# Nanobody replacements against an ArsR family regulator

The target was a bacterial DNA-binding transcriptional regulator of the ArsR family.

Target sequence: MDYYSHQLDSIFLALADPTRRAVIGRLGTGPASISDLAKPFDMALPSFMKHIRLLEETGLIETKKQGRVRTCTLEKPRFAMVEGWLSAQRAIWEARTDRLEAFVTATQSKEEKPQ

Starting nanobody, numbered sequentially: QVQLAESGGGLVQAGGSLRLSCAASGRDFIIPLWGWFRQAPGKERDFVAGIELFLLRTYYADSVKGRFTITRDNYKNTLYLQMDSLKPEDTAVYYCKGLVVNTGTGGPYNVWGQGTLVTVSS

Here is the predicted structure of the unmutated complex.
């Protein structure tokens, strides 16, 4: 298993949970404490902390303790692997199906592909 | 910003070989899909070969299958095209193209190199 495939798998596994996706969504608008992140969820704190640890271990968030408060921050660059994988799949699909459509979209592709 | 620089072009006799390189430079990026295109005089730019990041799957135009081999070195951020059994019809300017994702900000974007001329004489 190569490095990038293994990294991609771990990120997809971390994203395959609605609680973790909701945490990511909230952190997209700025840092938040563990207690603030936990508020919308009806689960015990130890259960919620399992989600936080998984996100941190996967590198999707960073946590930092200052005093008695632990603050989470989204690691936005880590998502480039998912975005990159999907973008590559889309490019492959469009290349195989778009022989005629490539002509139709020439204005957008002029800067990417000199004509 | 990510930049691509090709090298290795030149003049070669039919039946000969050349190896093209494309070095990527910049900060905080990955190239999920990376490939070679070529443009013969008076013709449109055509796909030659591509390689994706995650499983290193390769894609080739029918005209080059079995003769050309694409590889990438992710440590050096360099793409290669080994061209064997070259024919006069392979004469073209060869361009490196990368689908780049910046790990900091922004969405995916395409980058082209400047091109390197390959001439295959009879």
């Amino acid at each position: 298993m190569d490095y990038y495939s293994h990294q991609l798998d771990s990120i997809f596994l971390a994203l395959a949970d609605p609680t973790r996706r909701a945490v990511i969504g909230r952190l997209g608008t700025g840092p938040a404490s563990i207690s603030d992140l936990a508020k919308p969820f009806d689960m015990a704190l130890p259960s919620f902390m399992k989600h936080i640890r998984l996100l941190e271990e996967t590198g999707l968030i960073e946590t930092k303790k200052q005093g008695r408060v632990r603050t989470c921050t989204l690691e936005k660059p880590r998502f480039a692997m998912v975005e990159g994988w999907l973008s590559a799949q889309r490019a492959i699909w469009e290349a195989r199906t778009d022989r005629l459509e490539a002509f139709v979209t020439a204005t957008q592709s002029k800067e990417e592909k000199p004509q | 910003q990510v930049q691509l620089a090709e090298s290795g072009g030149g003049l070669v006799q039919a039946g000969g070989s050349l190896r093209l390189s494309c070095a990527a430079s910049g900060r905080d990026f990955i190239i999920p899909l990376w490939g070679w295109f070529r443009q013969a005089p008076g013709k449109e730019r055509d796909f030659v070969a591509g390689i994706e990041l995650f499983l290193l799957r390769t894609y080739y135009a029918d005209s080059v299958k079995g003769r050309f081999t694409i590889t990438r070195d992710n440590y050096k951020n360099t793409l290669y095209l080994q061209m064997d059994s070259l024919k006069p019809e392979d004469t073209a300017v060869y361009y490196c193209k990368g689908l780049v994702v910046n790990t900091g900000t922004g969405g995916p974007y395409n980058v082209w190199g400047q091109g390197t001329l390959v001439t295959v004489s009879s």

All structures and binding changes described here were computational predictions, not observations.

## T103F

With T103F included, the binder was predicted to fall far behind the starting design, the first incumbent. Thr103 in CDR3 had rested against target Pro77, but the phenylalanine variant had no reliable pose. An aromatic ring was perhaps too bulky there.

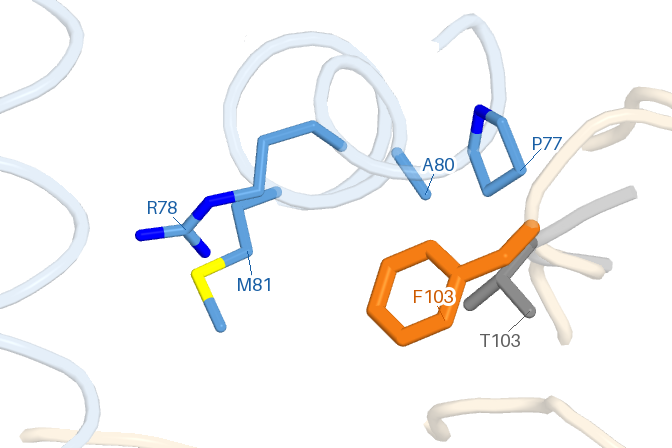
T103F overlaid on the earlier pose near Pro77, Ala80 and Met81, with the old side chain gray, the new one orange and target residues blue. Dashes in these pictures mark polar contacts in a single prediction; the text follows the consensus of the predictions, so the two can differ.

## L53S

L53S severely compromised the predicted affinity. Leu53 in CDR2 had packed against target Tyr4, and with serine the binder could not be placed confidently. A small, polar side chain probably left that ring without a hydrophobic partner.

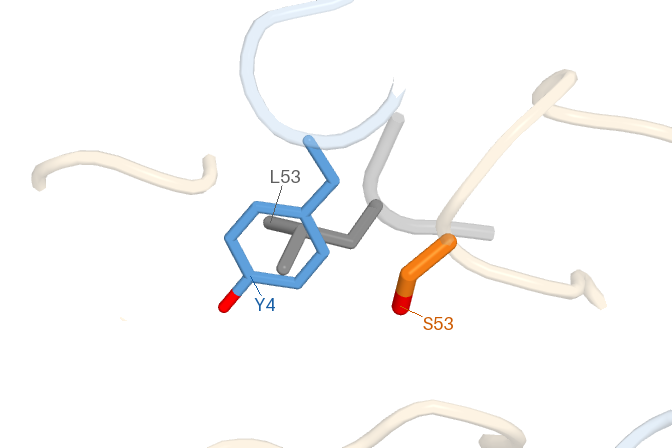
L53S beside target Tyr4.

## F54Y

F54Y was predicted to favor complex formation and became the incumbent. Phe54 in CDR2 had nestled among target Tyr4, Leu8, Met81, Gly84 and Trp85. Tyrosine kept this packing and added hydrogen bonds to the backbone of Met81 and Trp85, plus a backbone-to-backbone bond with Ser5. Its hydroxyl plausibly supplied a polar anchor without sacrificing the ring.

The pose also shifted: binder Gly107 gained a backbone hydrogen bond to target Glu83, while binder Pro108 lost its contact with that residue.

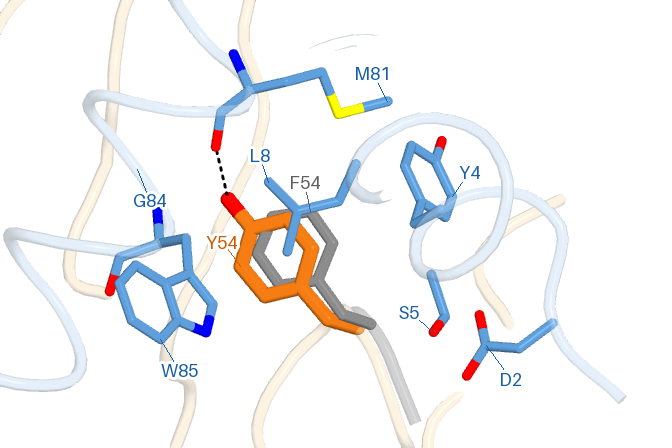
F54Y among target Tyr4, Ser5, Leu8, Met81, Gly84 and Trp85.

## K97L

K97L yielded a binder computed to be about equivalent to the incumbent, and it was not kept. Lys97, at the base of CDR3, had formed a salt bridge with target Glu112. In a shifted pose, leucine lay against target Phe103 instead. Either the new packing offset the lost charge pair, or neither mattered much.

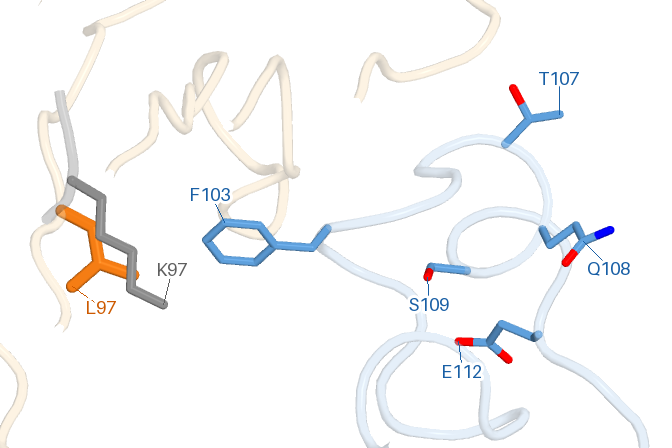
K97L with target Phe103 and Glu112.

## Y54R

Carrying Y54R, the binder was expected to underperform the incumbent badly. The packing and hydrogen bonds of Tyr54 gave way to a complex with no dependable pose. Arginine can donate hydrogen bonds, but its charged, flexible side chain probably suited this largely hydrophobic site much less than a ring did.

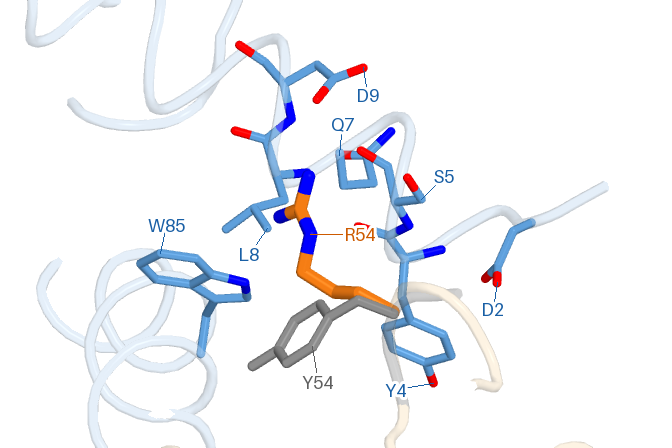
Y54R overlaid on the earlier pose near target Tyr4, Leu8 and Trp85.

## L53W

L53W gave a greatly reduced predicted affinity. Where leucine had met target Tyr4, tryptophan left the binding arrangement uncertain. Hydrophobicity alone was apparently insufficient, and the broad indole may not have fitted.

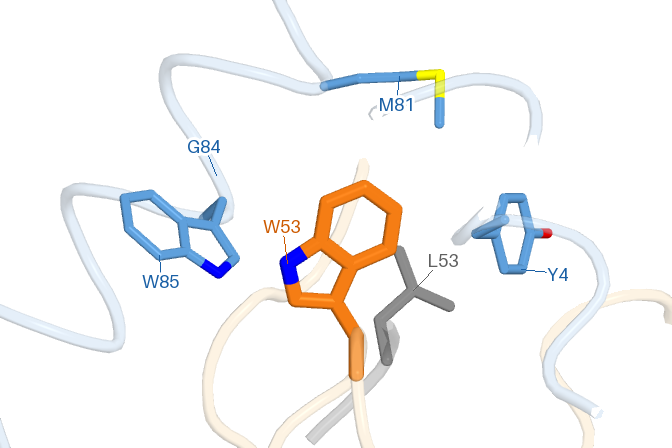
L53W with target Tyr4, Met81 and Trp85.

## L53M

L53M left predicted complex formation essentially unaffected, so Leu53 stayed. Methionine preserved the contact with target Tyr4 and, as the pose shifted, also reached Met81. A flexible hydrophobic chain of similar size seemed an adequate substitute, although the extra contact brought no clear benefit.

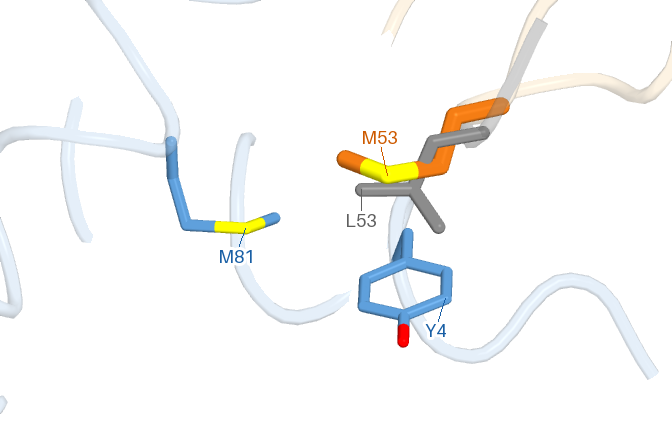
L53M with target Tyr4 and Met81.

## L53Y

L53Y produced a much looser binder in the prediction. No trustworthy pose emerged to replace leucine's packing on target Tyr4. Together with the tryptophan result, this suggested that the position accommodated aromatic rings poorly.

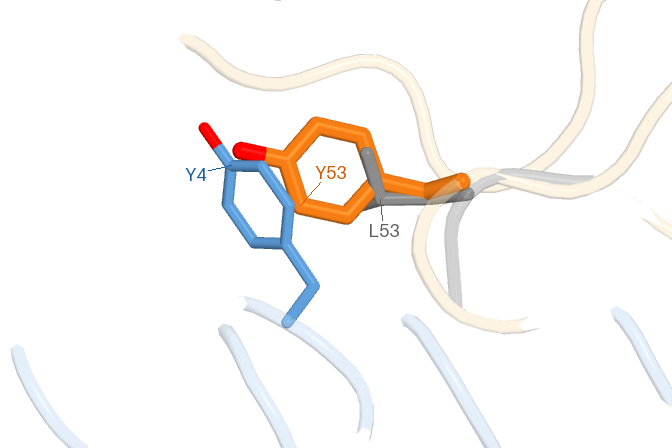
L53Y overlaid on the earlier pose beside target Tyr4.

## P108Q

With P108Q, the modelled binder trailed the incumbent by a wide margin. Pro108 in CDR3 had packed against target Ser87, and glutamine hydrogen-bonded to that serine instead. However, the pose moved and neighboring Gly107 lost its bond to target Glu83. Proline restricts the backbone, so it may have held the loop in a shape worth more than the new hydrogen bond.

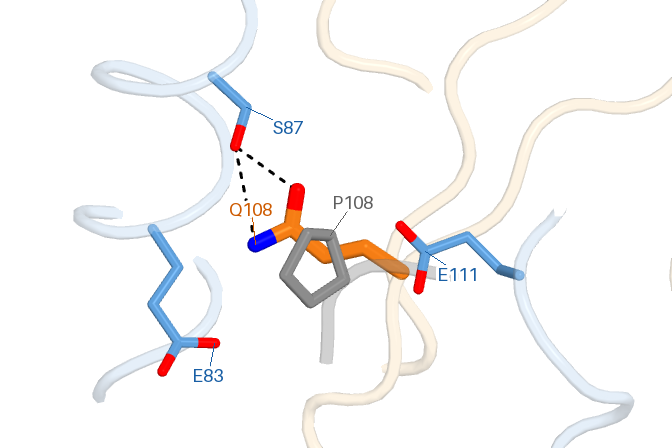
P108Q with target Glu83 and Ser87.

## L53I

L53I lowered the predicted affinity. Isoleucine still touched target Tyr4, and binder Leu56 and Tyr59 picked up contacts with target Asp2 and Leu100, respectively, but the bond from Gly107 to Glu83 disappeared. Isoleucine branches closer to the backbone than leucine or methionine, which may have made it a poorer fit despite its similar size.

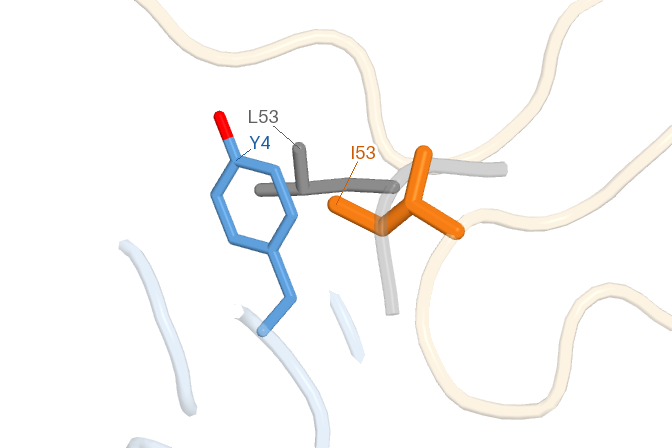
L53I beside target Tyr4.

## L55P

L55P was predicted to strongly disfavor complex formation. Leu55 in CDR2 had only grazed target Asp2 and Ser5, yet the proline variant had no credible pose. Such light contacts hardly explained the loss; more likely, proline distorted the backbone next to Tyr54.

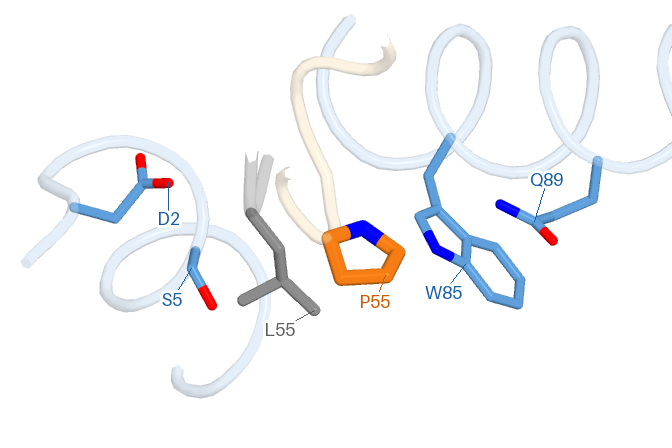
L55P overlaid on the earlier pose near target Asp2 and Ser5.

## L33M

L33M yielded a looser predicted binder. In the incumbent, Leu33 of CDR1 lay against target Ile92. Methionine touched both Ile92 and Ala88, and the shifted pose brought binder Pro108 back against target Glu83. These added contacts did not explain the decline, though methionine's greater flexibility may have carried a cost.

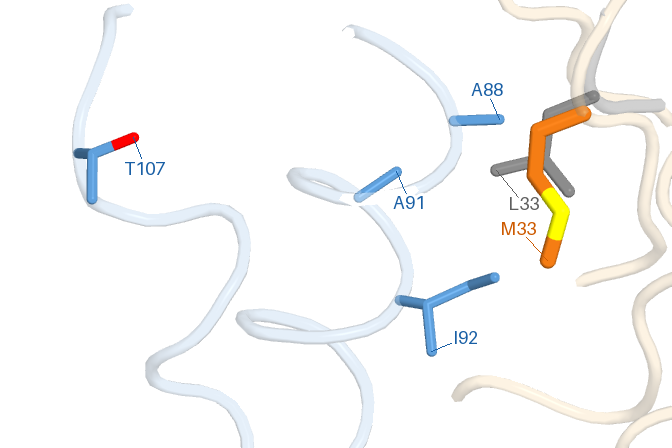
L33M with target Ala88 and Ile92.

## I30V

Once I30V was included, the binder was predicted to lag far behind the incumbent. Ile30 in CDR1 had packed on target Ala80, which the shorter valine scarcely reached. The pose shifted, and Gly107 lost its bond to Glu83. Against a residue as small as alanine, the binder probably had to supply the reach itself.

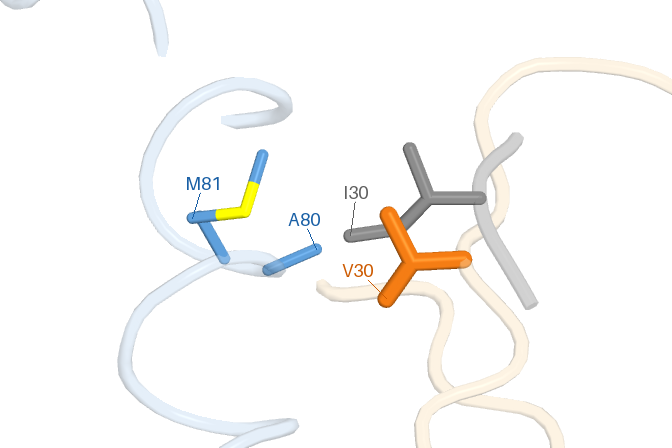
I30V with target Ala80 and Met81.

## Y59V

Y59V sharply reduced the computed affinity. Tyr59 in CDR2 had covered target Ile92, whereas valine met Leu100 and Glu101 in an altered pose that lacked the Gly107 bond to Glu83. The small side chain apparently could not replace the broad surface that the ring offered Ile92.

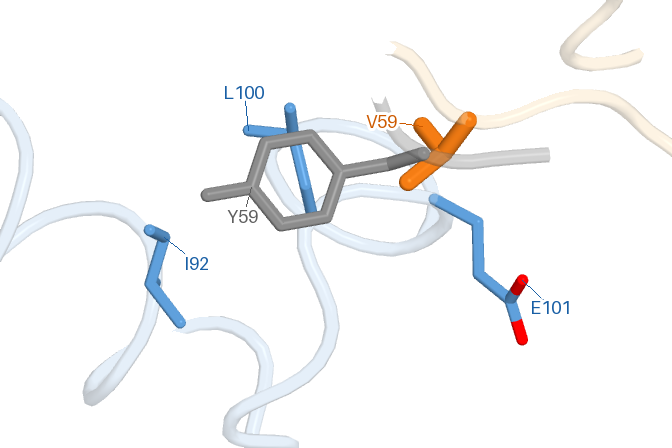
Y59V with target Ile92, Leu100 and Glu101.

## L55D

L55D weighed heavily against complex formation in the prediction. Leucine's glancing contacts with target Asp2 and Ser5 gave way to an unresolved pose. Placing a carboxylate near Asp2 may have introduced charge repulsion.

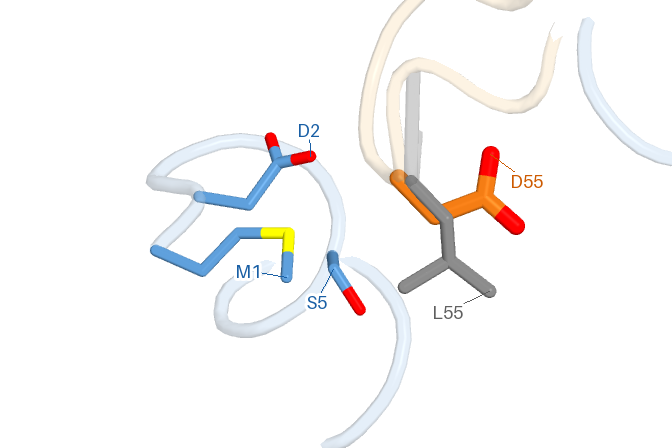
L55D overlaid on the earlier pose near target Asp2 and Ser5.

## L33V

L33V gave a binder expected to hold the target much more loosely. Valine exchanged leucine's contact with target Ile92 for contacts with Ala88 and Phe103. Binder Tyr59 also left Ile92 for Leu100, and binder Phe47 met target Val104. The new contacts seemingly did not compensate for uncovering Ile92. Since methionine had also fared worse, leucine's particular shape probably mattered.

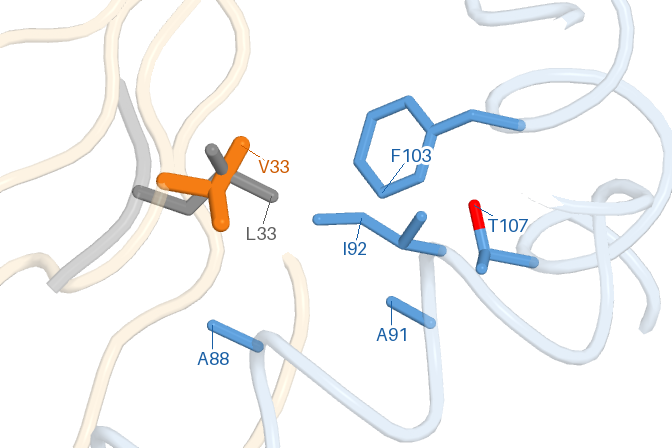
L33V with target Ala88, Ile92 and Phe103.

## V101F

With V101F in place, the binder was predicted to underperform the incumbent. Val101 in CDR3 had packed on target Ala80, and phenylalanine extended across Glu83, Gly84 and Ser87 as well. The pose shifted, again without the Gly107 bond to Glu83. The ring may have gained its wider footprint by displacing the loop.

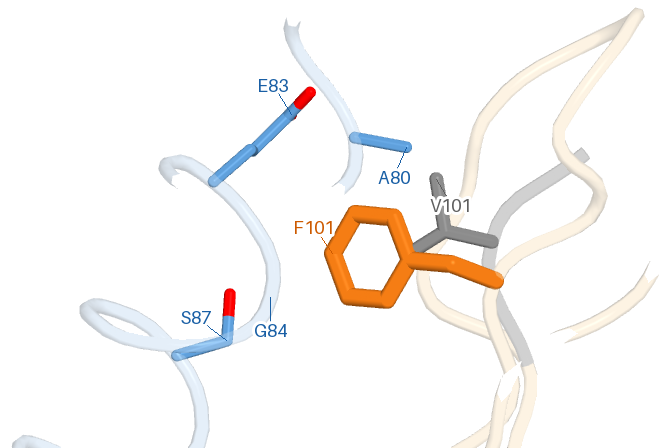
V101F with target Ala80, Glu83, Gly84 and Ser87.

## L55M

L55M roughly conserved the predicted affinity and was not carried forward. Like leucine, methionine only brushed target Asp2 and Ser5, consistent with one uncharged chain standing in for another at the edge of the interface.

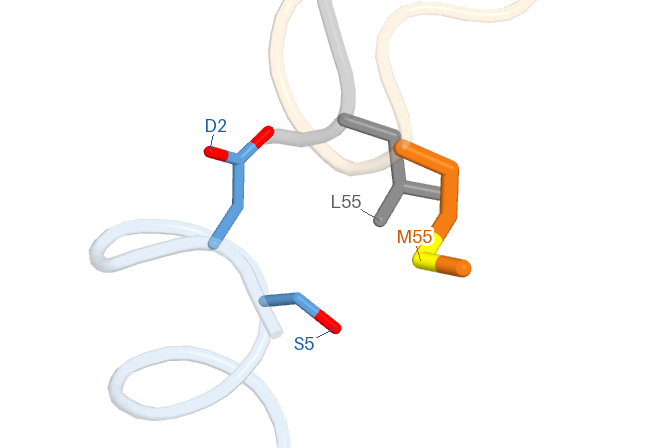
L55M with target Asp2 and Ser5.

## L55Y

L55Y favored complex formation in the prediction and became the incumbent. Where leucine had made only faint contact, tyrosine packed against target Ser5, with a shift in pose. Its broad ring plausibly filled space that leucine and methionine had left open, without aspartate's charge or proline's backbone restriction.

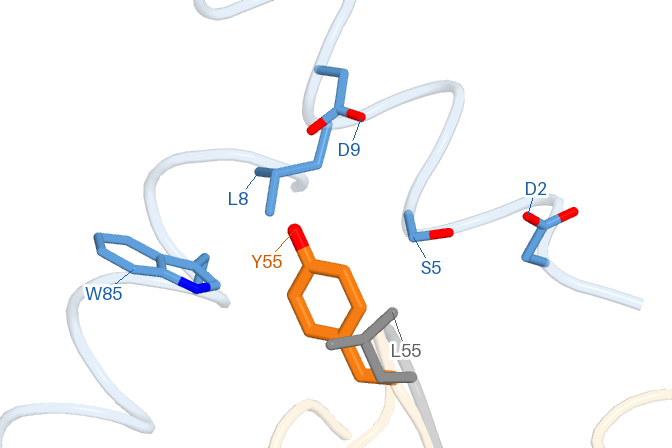
L55Y with target Asp2, Ser5, Leu8, Asp9 and Trp85.

## The final design: F54Y+L55Y

The best design carried F54Y+L55Y and was predicted to bind far better than the starting nanobody, with moderate confidence in its modelled interface.

Final sequence: QVQLAESGGGLVQAGGSLRLSCAASGRDFIIPLWGWFRQAPGKERDFVAGIELYYLRTYYADSVKGRFTITRDNYKNTLYLQMDSLKPEDTAVYYCKGLVVNTGTGGPYNVWGQGTLVTVSS

Tyr54 retained its hydrogen bonds to the backbone of target Met81 and Trp85, although the bond to Ser5 was no longer present. In the framework, binder Asp46 formed a salt bridge with target Arg99 and binder Asn74 packed on target Tyr4; neither binder position had been varied.

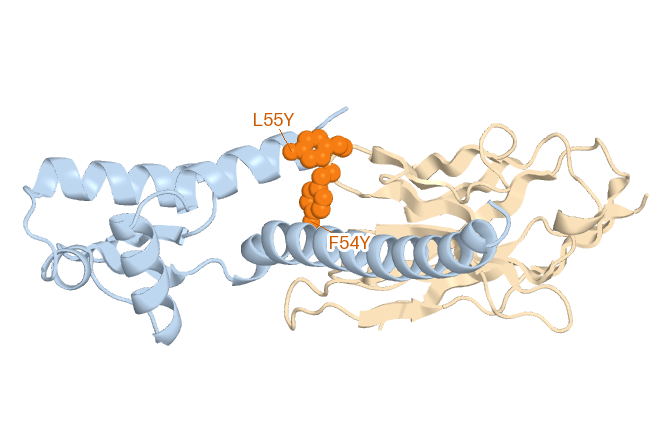
The final complex, with the target pale blue, the binder pale orange and the side chains that differ from the start as orange spheres.

## What the predictions favored

Against this helical surface, the predictions favored tyrosine at binder position 54, combining aromatic packing among target Tyr4, Leu8, Met81, Gly84 and Trp85 with hydrogen bonds to the target backbone. Beside it, they favored tyrosine at 55 against target Ser5, and leucine or methionine at 53 against target Tyr4.

Elsewhere, the original side chains fared best: binder Ile30 and Val101 against target Ala80, Leu33 and Tyr59 against Ile92, Thr103 against Pro77, and Pro108 against Ser87. Every variant seen to lose the backbone bond from binder Gly107 to target Glu83 fared worse, although that did not establish a cause. Position 97 tolerated the loss of its charge.

The replacements to avoid were aromatics, serine or isoleucine at 53; arginine at 54; proline or aspartate at 55; valine at 30, 33 or 59; methionine at 33; phenylalanine at 101 or 103; and glutamine at 108. Extra contacts alone did not reliably improve predicted binding, and the gains came from side chains that added to the interface while preserving its central packing.